# A nanobody against a winged helix-turn-helix protein

The target is a winged helix-turn-helix domain-containing protein from Nitrososphaerota.

Target sequence: MKDAEINSKLIQIIKENNSNPKGISKTELARVFIERWGSSKNMIWDYIIDLIDTGKVEFRKVTKSQYTLFYVP

Starting nanobody, numbered sequentially: EVQLVESGGGLVQPGGSLRLSCVGSGRNDKFMMPGWYRQAPGQEPEFLARIMYVARTSYADSVKGRFTISRDLAKSTVYLQMDYLKPEDTAVYYCNAAYDSPQYYAWGQGTQVTVSS

Here is the predicted structure of the unmutated complex.
């Protein structure tokens, strides 16, 4: 699976959860990705960081102790 | 907590080179995925480069081919080699450590780079 496909699929999952006030956790994002497209989990965190660095995705604080991911339109 | 200190900034002519350093101290297990951003006055911070968890490097298109990120693990130091500098590269340069949790993000105080003819 190419980098652009992985980025697109991660964005897809994050977008699906954007209307949820709690967004999606990093752990749940990885779990859903693996469930849908198989075993790339050892590299998923690098792709999430790339999306954050480029401004496509951001962490937001949703409880006192928890940050989750949201798509930045 | 990790503490990050940048150095190596200064005044350089267009076409010149500089090498920035970022020394990490404190909790060394938190100095993962080091990277560089820059910010010019009145502008949003701009991502430049990062060394990723699986040793992959990532570069912004604006600096690809001119800037090189590297590290020396024994010295807890990350470098940014900047070549073919342009006036548009004038900014404060920050190193950054990104962890697998956002509450452990760390930033240095910055080092000024000025590229002027």
């Amino acid at each position: 699976m190419k980098d652009a496909e992985i980025n697109s699929k991660l964005i897809q999952i994050i977008k699906e959860n954007n209307s949820n006030p709690k967004g999606i956790s990093k752990t749940e994002l990885a779990r859903v990705f693996i469930e849908r497209w198989g075993s790339s989990k050892n590299m998923i965190w690098d792709y999430i960081i790339d999306l954050i660095d480029t401004g496509k995705v951001e962490f937001r604080k949703v409880t006192k102790s928890q940050y989750t991911l949201f798509y930045v339109p | 907590e990790v503490q990050l200190v940048e150095s190596g900034g200064g005044l350089v002519q267009p076409g010149g080179s500089l090498r920035l350093s970022c020394v990490g101290s404190g909790r060394n297990d938190k100095f993962m995925m080091p990277g560089w951003y820059r910010q010019a006055p009145g502008q949003e911070p701009e991502f430049l480069a990062r060394i990723m968890y699986v040793a992959r490097t990532s570069y912004a298109d604006s600096v690809k081919g001119r800037f090189t990120i590297s590290r020396d693990l024994a010295k807890s130091t990350v470098y940014l080699q900047m070549d073919y500098l342009k006036p548009e590269d004038t900014a404060v340069y920050y190193c950054n450590a990104a962890y697998d949790s956002p509450q452990y993000y760390a930033w240095g105080q910055g080092t000024q780079v000025t590229v002027s003819s």

Every structure and effect described here is computed, and none has been confirmed by experiment.

## CDR2 and CDR3 along the target's helices

The first candidate puts aspartate in place of Met52, tyrosine in place of Arg56 and arginine in place of Tyr99. Met52 packs against the target's Asp50, Arg56 forms a salt bridge with it, and Tyr99 grazes the target's Ile49. Within the binder, these changes sharply decrease predicted affinity. No reliable pose emerges, plausibly because an acid arrives beside the target's Asp50 just as a positive charge leaves. The starting design remains the baseline.

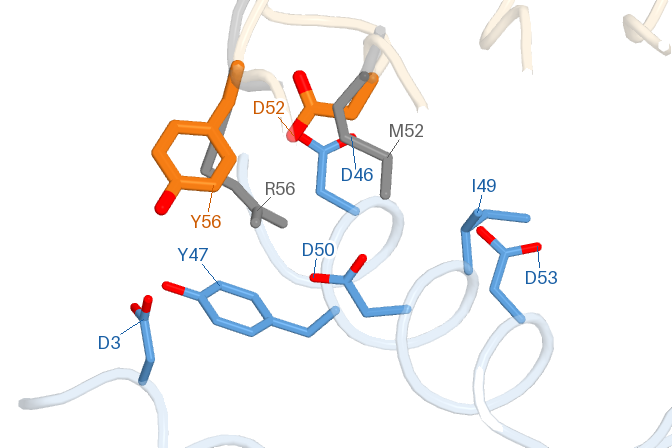
Aspartate at 52 and tyrosine at 56, overlaid on the baseline pose near the target's Asp46 and Asp50, with old side chains gray, new ones orange and target residues blue. Dashes in these pictures mark polar contacts in a single prediction; some don't hold up in repeat predictions, and the text doesn't count them.

Next come tyrosine in place of Arg50, alanine in place of Met52 and leucine in place of Pro102. Arg50 lies against the target's Ile49 and pairs with its Asp53, Met52 covers its Asp50, and Pro102 rests on its Phe59 and Tyr67. With these substitutions, affinity will probably fall steeply. The complex cannot be placed confidently, and the missing arginine charge is one suspect among several.

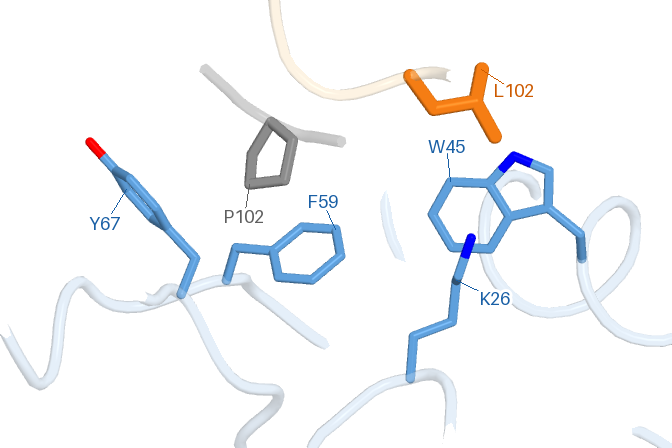
Leucine at 102, overlaid on the baseline pose beside the target's Phe59 and Tyr67.

Tyrosine in place of Arg56 is now paired with glutamate in place of Asp100. The old residues form salt bridges with the target's Asp50 and Lys26, respectively, and Asp100 also touches its Trp45. As modeled, the pair appears to impair binding severely, leaving no dependable pose. Glutamate preserves the charge, so suspicion leans toward position 56, though the extra length at 100 could matter.

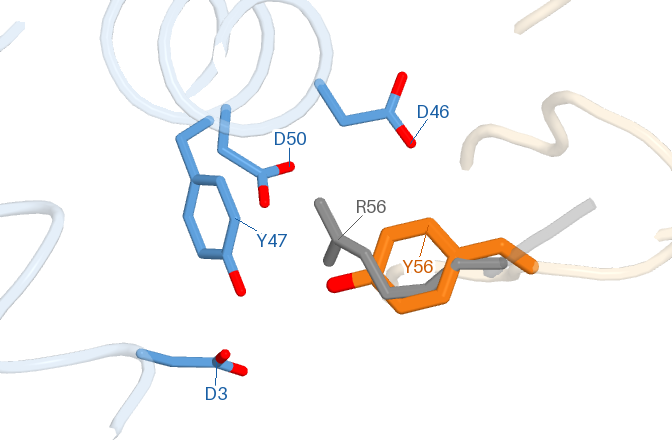
Tyrosine at 56, overlaid on the baseline pose near the target's Tyr47 and Asp50.

Another candidate has serine in place of Tyr53, valine in place of Asp100 and arginine in place of Pro102. Tyr53 hydrogen-bonds through its backbone to the target's Asp46, while Asp100 meets its Lys26 and Trp45, and Pro102 its Phe59 and Tyr67. Under these substitutions, the predicted interface becomes neither stronger nor weaker, and the baseline stands. Ser53 keeps the backbone bond and adds another hydrogen bond to the same aspartate. Val100 still touches the tryptophan and holds the lysine through its backbone, while Arg102 finds no steady partner. New packing by the binder's Gln103 and Tyr105 may offset the losses.

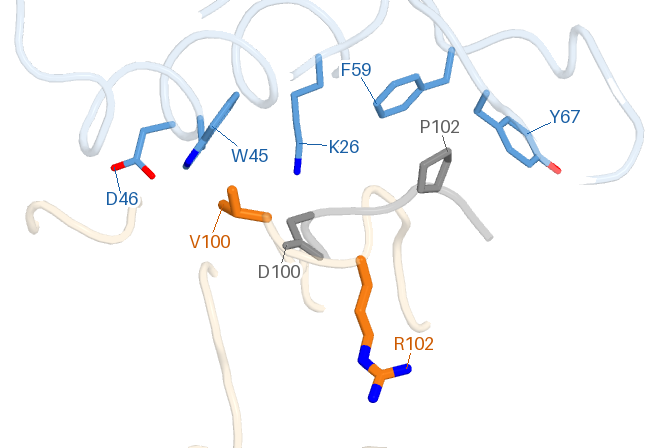
Valine at 100 and arginine at 102, with the target's Lys26, Trp45, Phe59 and Tyr67.

Then come isoleucine in place of Val54, glutamine in place of Ser101 and leucine in place of Pro102. Val54 makes a backbone hydrogen bond to the target's Asp46, Ser101 has no steady contact, and Pro102 lies on the target's Phe59 and Tyr67. These changes decrease predicted affinity, and the pose is uncertain. The contacts offer no clear cause, since arginine at 102 also gives up the proline's packing.

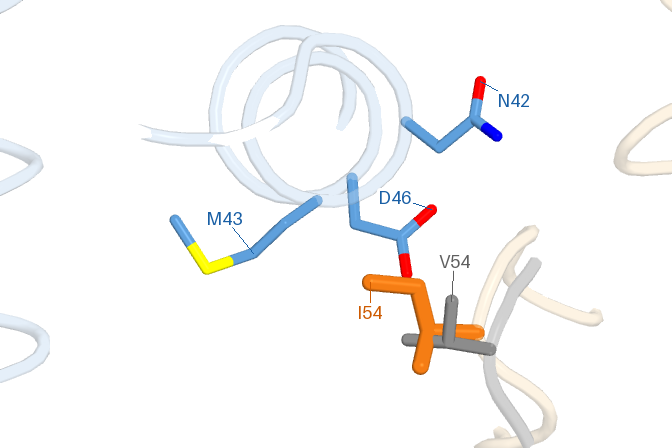
Isoleucine at 54, near the target's Asn42, Met43 and Asp46.

Tryptophan in place of Met52 and tyrosine in place of Arg56 replace two residues that touch the target's Asp50. With both present, affinity will probably drop a long way. No convincing pose forms. Bulky neutral rings seem a poor match for this acidic patch, although neither is tested alone.

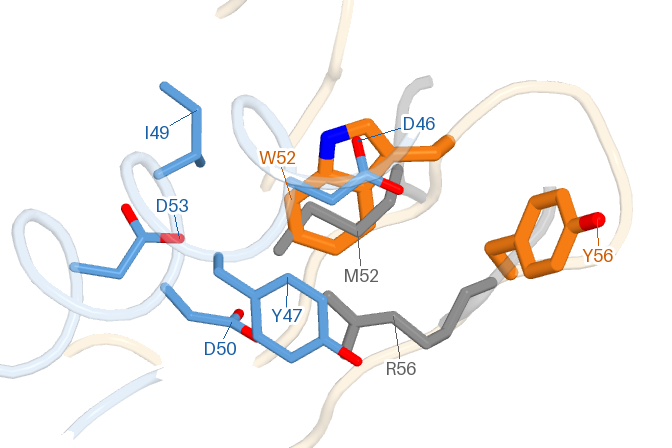
Tryptophan at 52 and tyrosine at 56, overlaid on the baseline pose near the target's Asp46, Ile49 and Asp50.

## CDR1 and the CDR3 loop

The next candidate carries arginine in place of Met33, which packs on the target's Ile49, and glutamate in place of Tyr104, which has no steady contact. What is modeled here appears to enhance binding, and it becomes the baseline. Arg33 keeps the isoleucine contact, packs on the target's Trp45, forms a salt bridge with its Asp46 and hydrogen-bonds to its Asn42 backbone. Arginine seems well suited, with a greasy stem for the hydrophobic residues and a charged tip for the acid. Glu104 packs against and hydrogen-bonds to the target's Tyr67, so either substitution may contribute. The binder's Arg56 meanwhile loses its salt bridge.

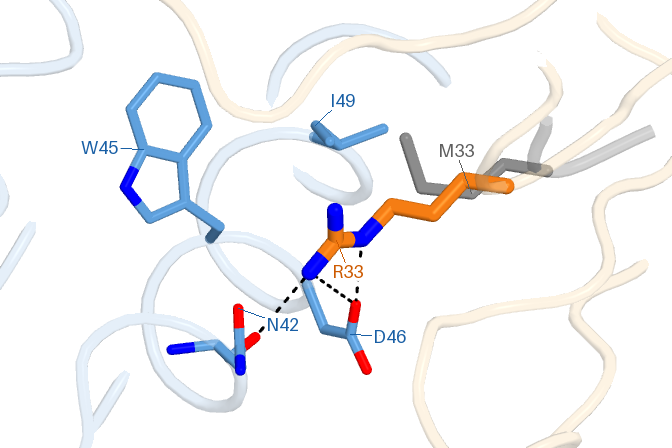
Arginine at 33, with the target's Asn42, Trp45, Asp46 and Ile49.

Now we have valine in place of both Tyr99 and Ser101. Tyr99 only brushes the target's Lys26, Trp45 and Ile49, and the Ser101 backbone bonds to that lysine. Under this pair, the interface is expected to weaken. Neither valine holds a contact, the pose shifts, and the binder's Gln103 and Glu104 lose their hydrogen bonds to the target. Beta-branched residues may bend CDR3 differently.

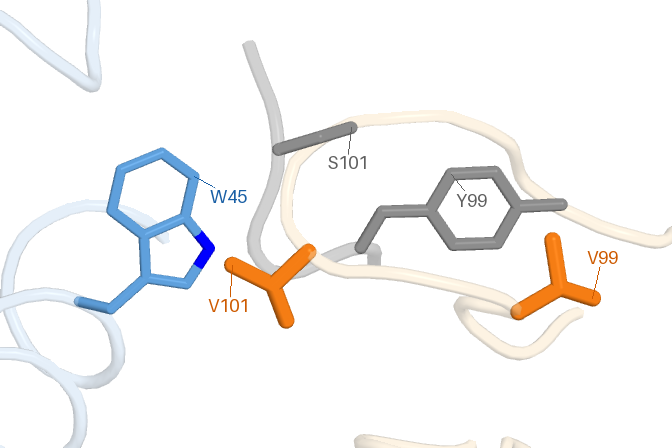
Valines at 99 and 101, with the target's Trp45.

Glutamate in place of Arg33 comes with arginine in place of Tyr99 and threonine in place of Ser101. Arg33 engages the target's Asn42, Trp45, Asp46 and Ile49, Tyr99 makes only glancing contacts, and Ser101 bonds to the target's Lys26. These changes greatly decrease predicted affinity, and no trustworthy pose remains. Repulsion between Glu33 and the target's Asp46 is a natural explanation, though the CDR3 substitutions may share the blame.

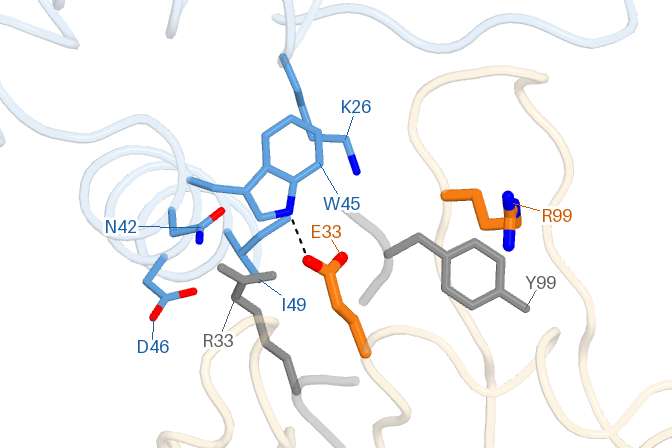
Glutamate at 33 and arginine at 99, with the target's Lys26, Trp45, Asp46 and Ile49.

## CDR2 and the flanks of CDR3

Consider glycine in place of Tyr53 and glutamine in place of Glu104. Tyr53 packs and hydrogen-bonds at the target's Asn42 and makes a backbone bond to its Asp46, while Glu104 holds its Tyr67. In this event, affinity will probably decrease markedly. The nanobody finds no settled pose. Since serine at 53 is tolerated in an earlier combination, glycine's flexibility may matter more than the missing ring.

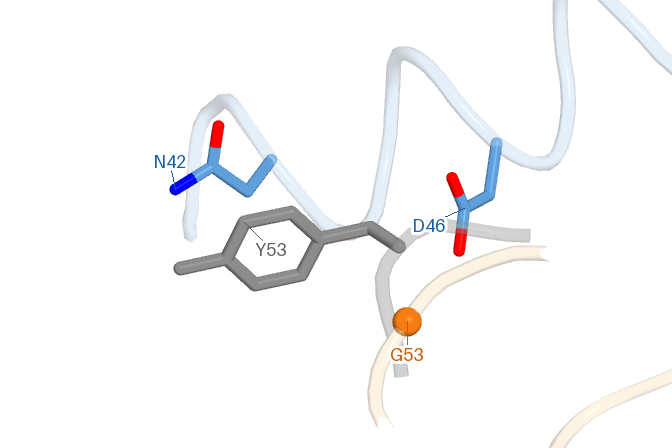
Glycine at 53, overlaid on the baseline pose beside the target's Asn42 and Asp46.

Here the substitutions are leucine in place of Met52, arginine in place of Ser58 and methionine in place of Tyr105. Met52 packs on the target's Asp46 and Asp50, Ser58 hydrogen-bonds to its Asp50, and Tyr105 to its Asp53. The modeled combination appears to leave binding about the same and is not kept. Arg58 forms a salt bridge with the target's Asp50, and Met105 packs on its Ile49 and Ile52. However, Leu52 touches only its Asp46, and Arg33 slips off its Ile49, so gains and losses may cancel.

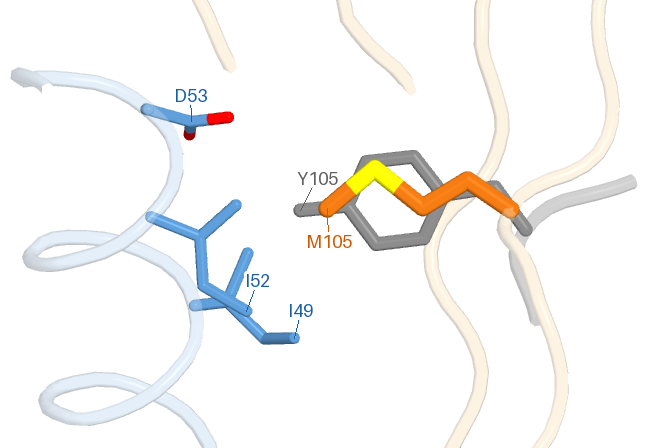
Methionine at 105, with the target's Ile49, Ile52 and Asp53.

Glycine in place of Tyr53 returns, with isoleucine in place of Ala98. Tyr53 contacts the target's Asn42 and Asp46, and Ala98 its Ile49. Under these substitutions, the computed interface becomes weaker. Ile98 extends its packing to the target's Trp45, but Gly53 lets go entirely, and the binder's Arg33, Gln103 and Glu104 lose hydrogen bonds. A loosened CDR2 could outweigh the added packing, even with the Arg56 salt bridge restored.

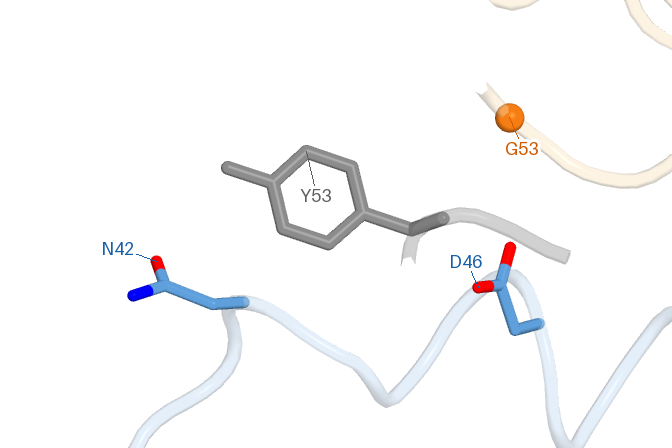
Glycine at 53, with the target's Asn42 and Asp46.

Leucine in place of Arg50 and tryptophan in place of Tyr105 alter two partners of the target's Asp53, the first joined by a salt bridge and the second by a hydrogen bond. Arg50 also packs on the target's Ile49. The changes cut predicted affinity heavily and yield no credible pose. Methionine at 105 gives up that hydrogen bond without such a collapse, which suggests the lost arginine or the tryptophan's bulk is responsible.

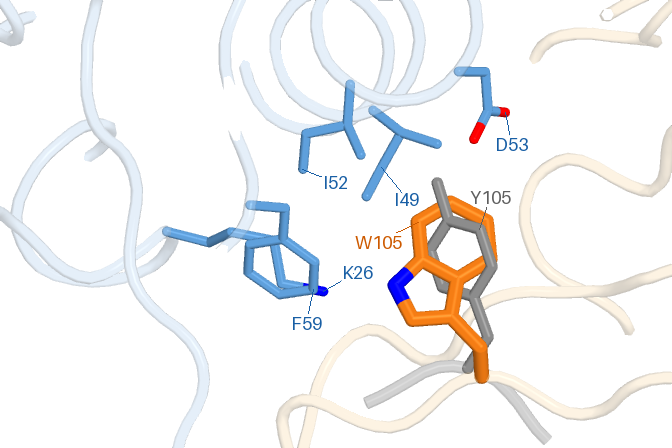
Tryptophan at 105, with the target's Ile49, Ile52, Asp53 and Phe59.

With serine in place of Arg56 and threonine in place of Ser58, attention moves along CDR2. Arg56 now only skims the target's Asp3 and Tyr47, and Ser58 hydrogen-bonds to its Asp50. Affinity will probably decrease a great deal. Ser56 touches nothing steadily, Thr58 merely grazes the aspartate, and Gln103 and Glu104 lose their hydrogen bonds to the target. Arg56 may supply useful charge near this acidic surface even without a salt bridge.

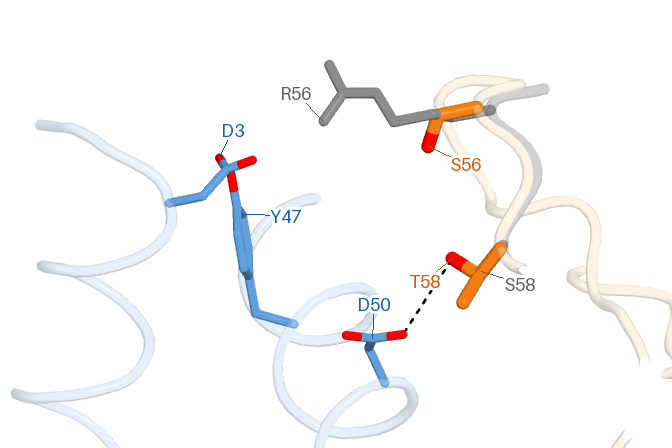
Serine at 56 and threonine at 58, with the target's Asp3, Tyr47 and Asp50.

Methionine in place of Arg56 and valine in place of Tyr99 both replace residues with only faint target contacts. In the model, they appear to impair binding badly, and the pose is unresolved. Direct contacts do not explain this, though altered charge or loop shape could.

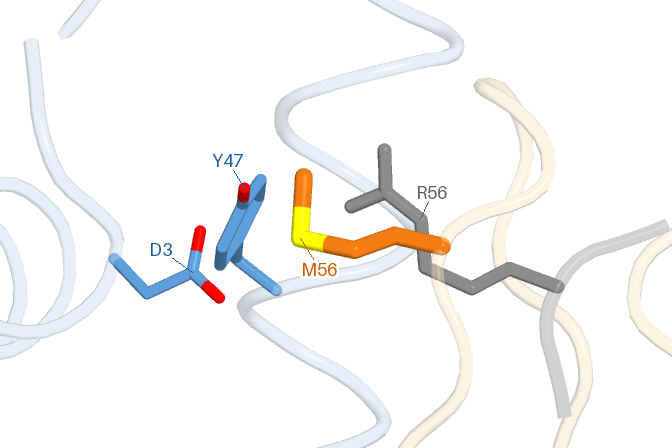
Methionine at 56, near the target's Asp3 and Tyr47.

## CDR3 and the target's aromatic residues

This candidate combines leucine in place of Met52, isoleucine in place of Ala98 and methionine in place of Tyr105. The old residues contact, in order, the target's Asp46 and Asp50, its Ile49, and its Asp53. Under these substitutions, the interface is predicted to become stronger, giving a new baseline. The pose shifts: Leu52 packs on the target's Asp46 and Ile49, Ile98 on its Trp45 and Ile49, and Met105 on its Phe59 and Tyr67, with a backbone hydrogen bond to that tyrosine. The binder's Asp100 gains a salt bridge to the target's Lys26, while contacts with its Asn42 disappear.

Fuller hydrophobic packing is the likely benefit. The earlier candidate with Leu52 and Met105 makes no predicted gain, which points toward Ile98, but it also carries Arg58, so the credit cannot be separated.

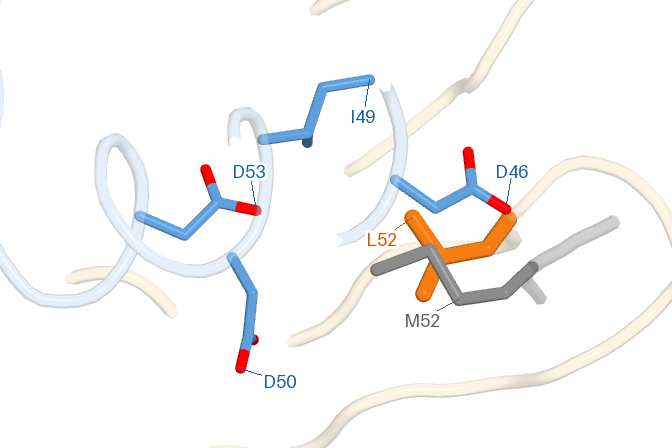
Leucine at 52, with the target's Asp46, Ile49, Asp50 and Asp53.

Glycine in place of Tyr53 is joined by phenylalanine in place of Gln103. Tyr53 now packs on the target's Met43 and keeps its backbone bond to the target's Asp46, while Gln103 lies against the target's Lys26, Trp45 and Phe59. These changes strongly decrease predicted affinity. Gly53 again loses contact. Phe103 settles on the target's Phe59 and Tyr67, apparently displacing its neighbors, since Glu104 loses its packing and Met105 its backbone bond at that tyrosine.

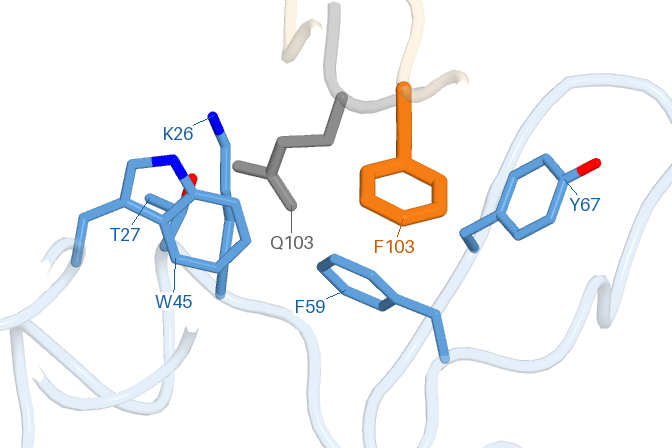
Phenylalanine at 103, with the target's Lys26, Trp45, Phe59 and Tyr67.

Phenylalanine in place of Gln103 also appears with arginine in place of Ser58 and glutamate in place of Ser101. Gln103 packs on the target's Lys26, Trp45 and Phe59, Ser58 hardly reaches its Asp50, and Ser101 has no steady partner. In this event, affinity will probably fall substantially. Arg58 gains a salt bridge to the aspartate, Glu101 stays unengaged, and Phe103 touches the lysine and phenylalanine. The same Glu104 and Met105 contacts vanish, and Ile98 leaves the target's Trp45, suggesting that the ring disturbs how CDR3 sits.

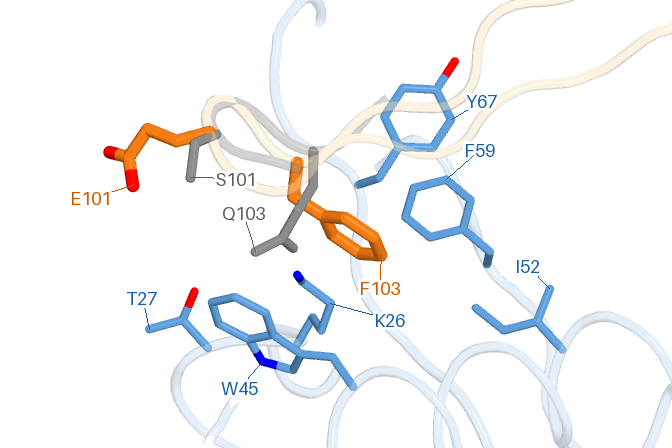
Phenylalanine at 103 and glutamate at 101, with the target's Lys26, Trp45, Phe59 and Tyr67.

Take tryptophan in place of Gln103, with glutamine in place of Glu104. Gln103 sits against the target's Lys26, Trp45 and Phe59, and Glu104 against its Tyr67. The modeled pair appears to impair binding greatly. Trp103 keeps the lysine and phenylalanine but misses the target's Trp45, and Gln104 has no steady contact. The Asp100 salt bridge goes, along with some packing by Leu52 and Ile98. A large ring at 103 again seems to unseat the loop, although the lost charge at 104 may contribute.

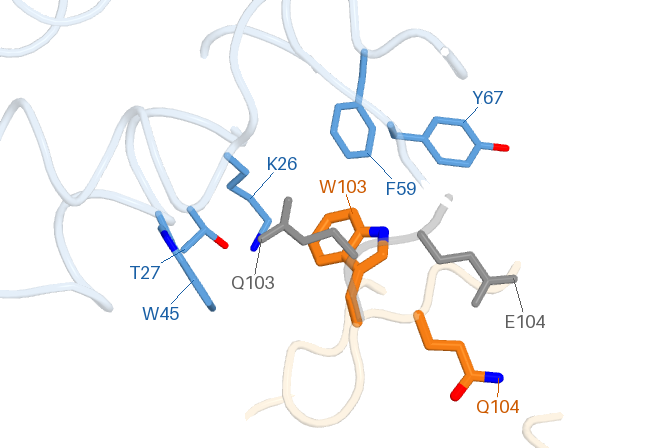
Tryptophan at 103 and glutamine at 104, with the target's Lys26, Trp45, Phe59 and Tyr67.

## What this target wants from a binder

The best design carries Arg33, Leu52, Ile98, Glu104 and Met105. It is predicted to bind far better than the starting nanobody, with moderate confidence in the modeled interface.

Its sequence is: EVQLVESGGGLVQPGGSLRLSCVGSGRNDKFMRPGWYRQAPGQEPEFLARILYVARTSYADSVKGRFTISRDLAKSTVYLQMDYLKPEDTAVYYCNAIYDSPQEMAWGQGTQVTVSS

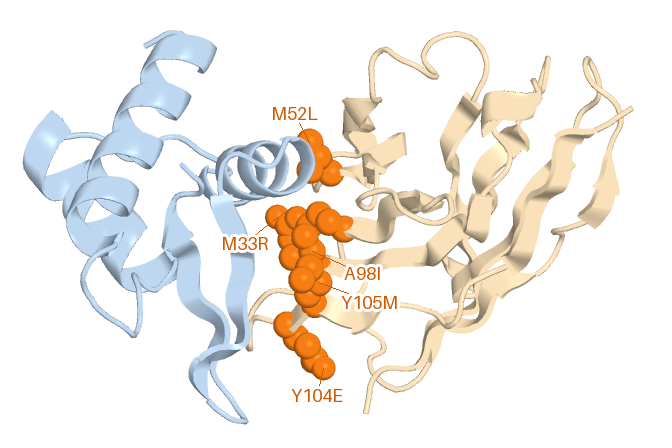
The final complex, with the target pale blue, the binder pale orange and side chains that differ from the start as orange spheres.

Along the target's acidic helix, the predictions favor arginines at binder positions 33 and 50, which pair with the target's Asp46 and Asp53 while packing on its Ile49. Framework residues Tyr37 and Phe47 also meet the target's Asp53, and the binder's Tyr53 bonds through its backbone to the target's Asp46. Medium-sized aliphatic side chains at 52 and 98 cover the hydrophobic patch formed by the target's Trp45 and Ile49.

In CDR3, the predictions favor aspartate at 100 beside the target's Lys26, though valine is tolerated in one combination. They also favor a slim glutamine at 103, and glutamate at 104 and methionine at 105 against the target's Tyr67, with the methionine reaching its Phe59.

They disfavor acids at binder positions 33 and 52, glycine at 53, aromatic rings at 103, and replacing Arg50, Arg56 or Tyr99. Each of these preferences is inferred from combined substitutions. An added salt bridge, as with Arg58, need not improve predicted binding when neighboring packing is lost.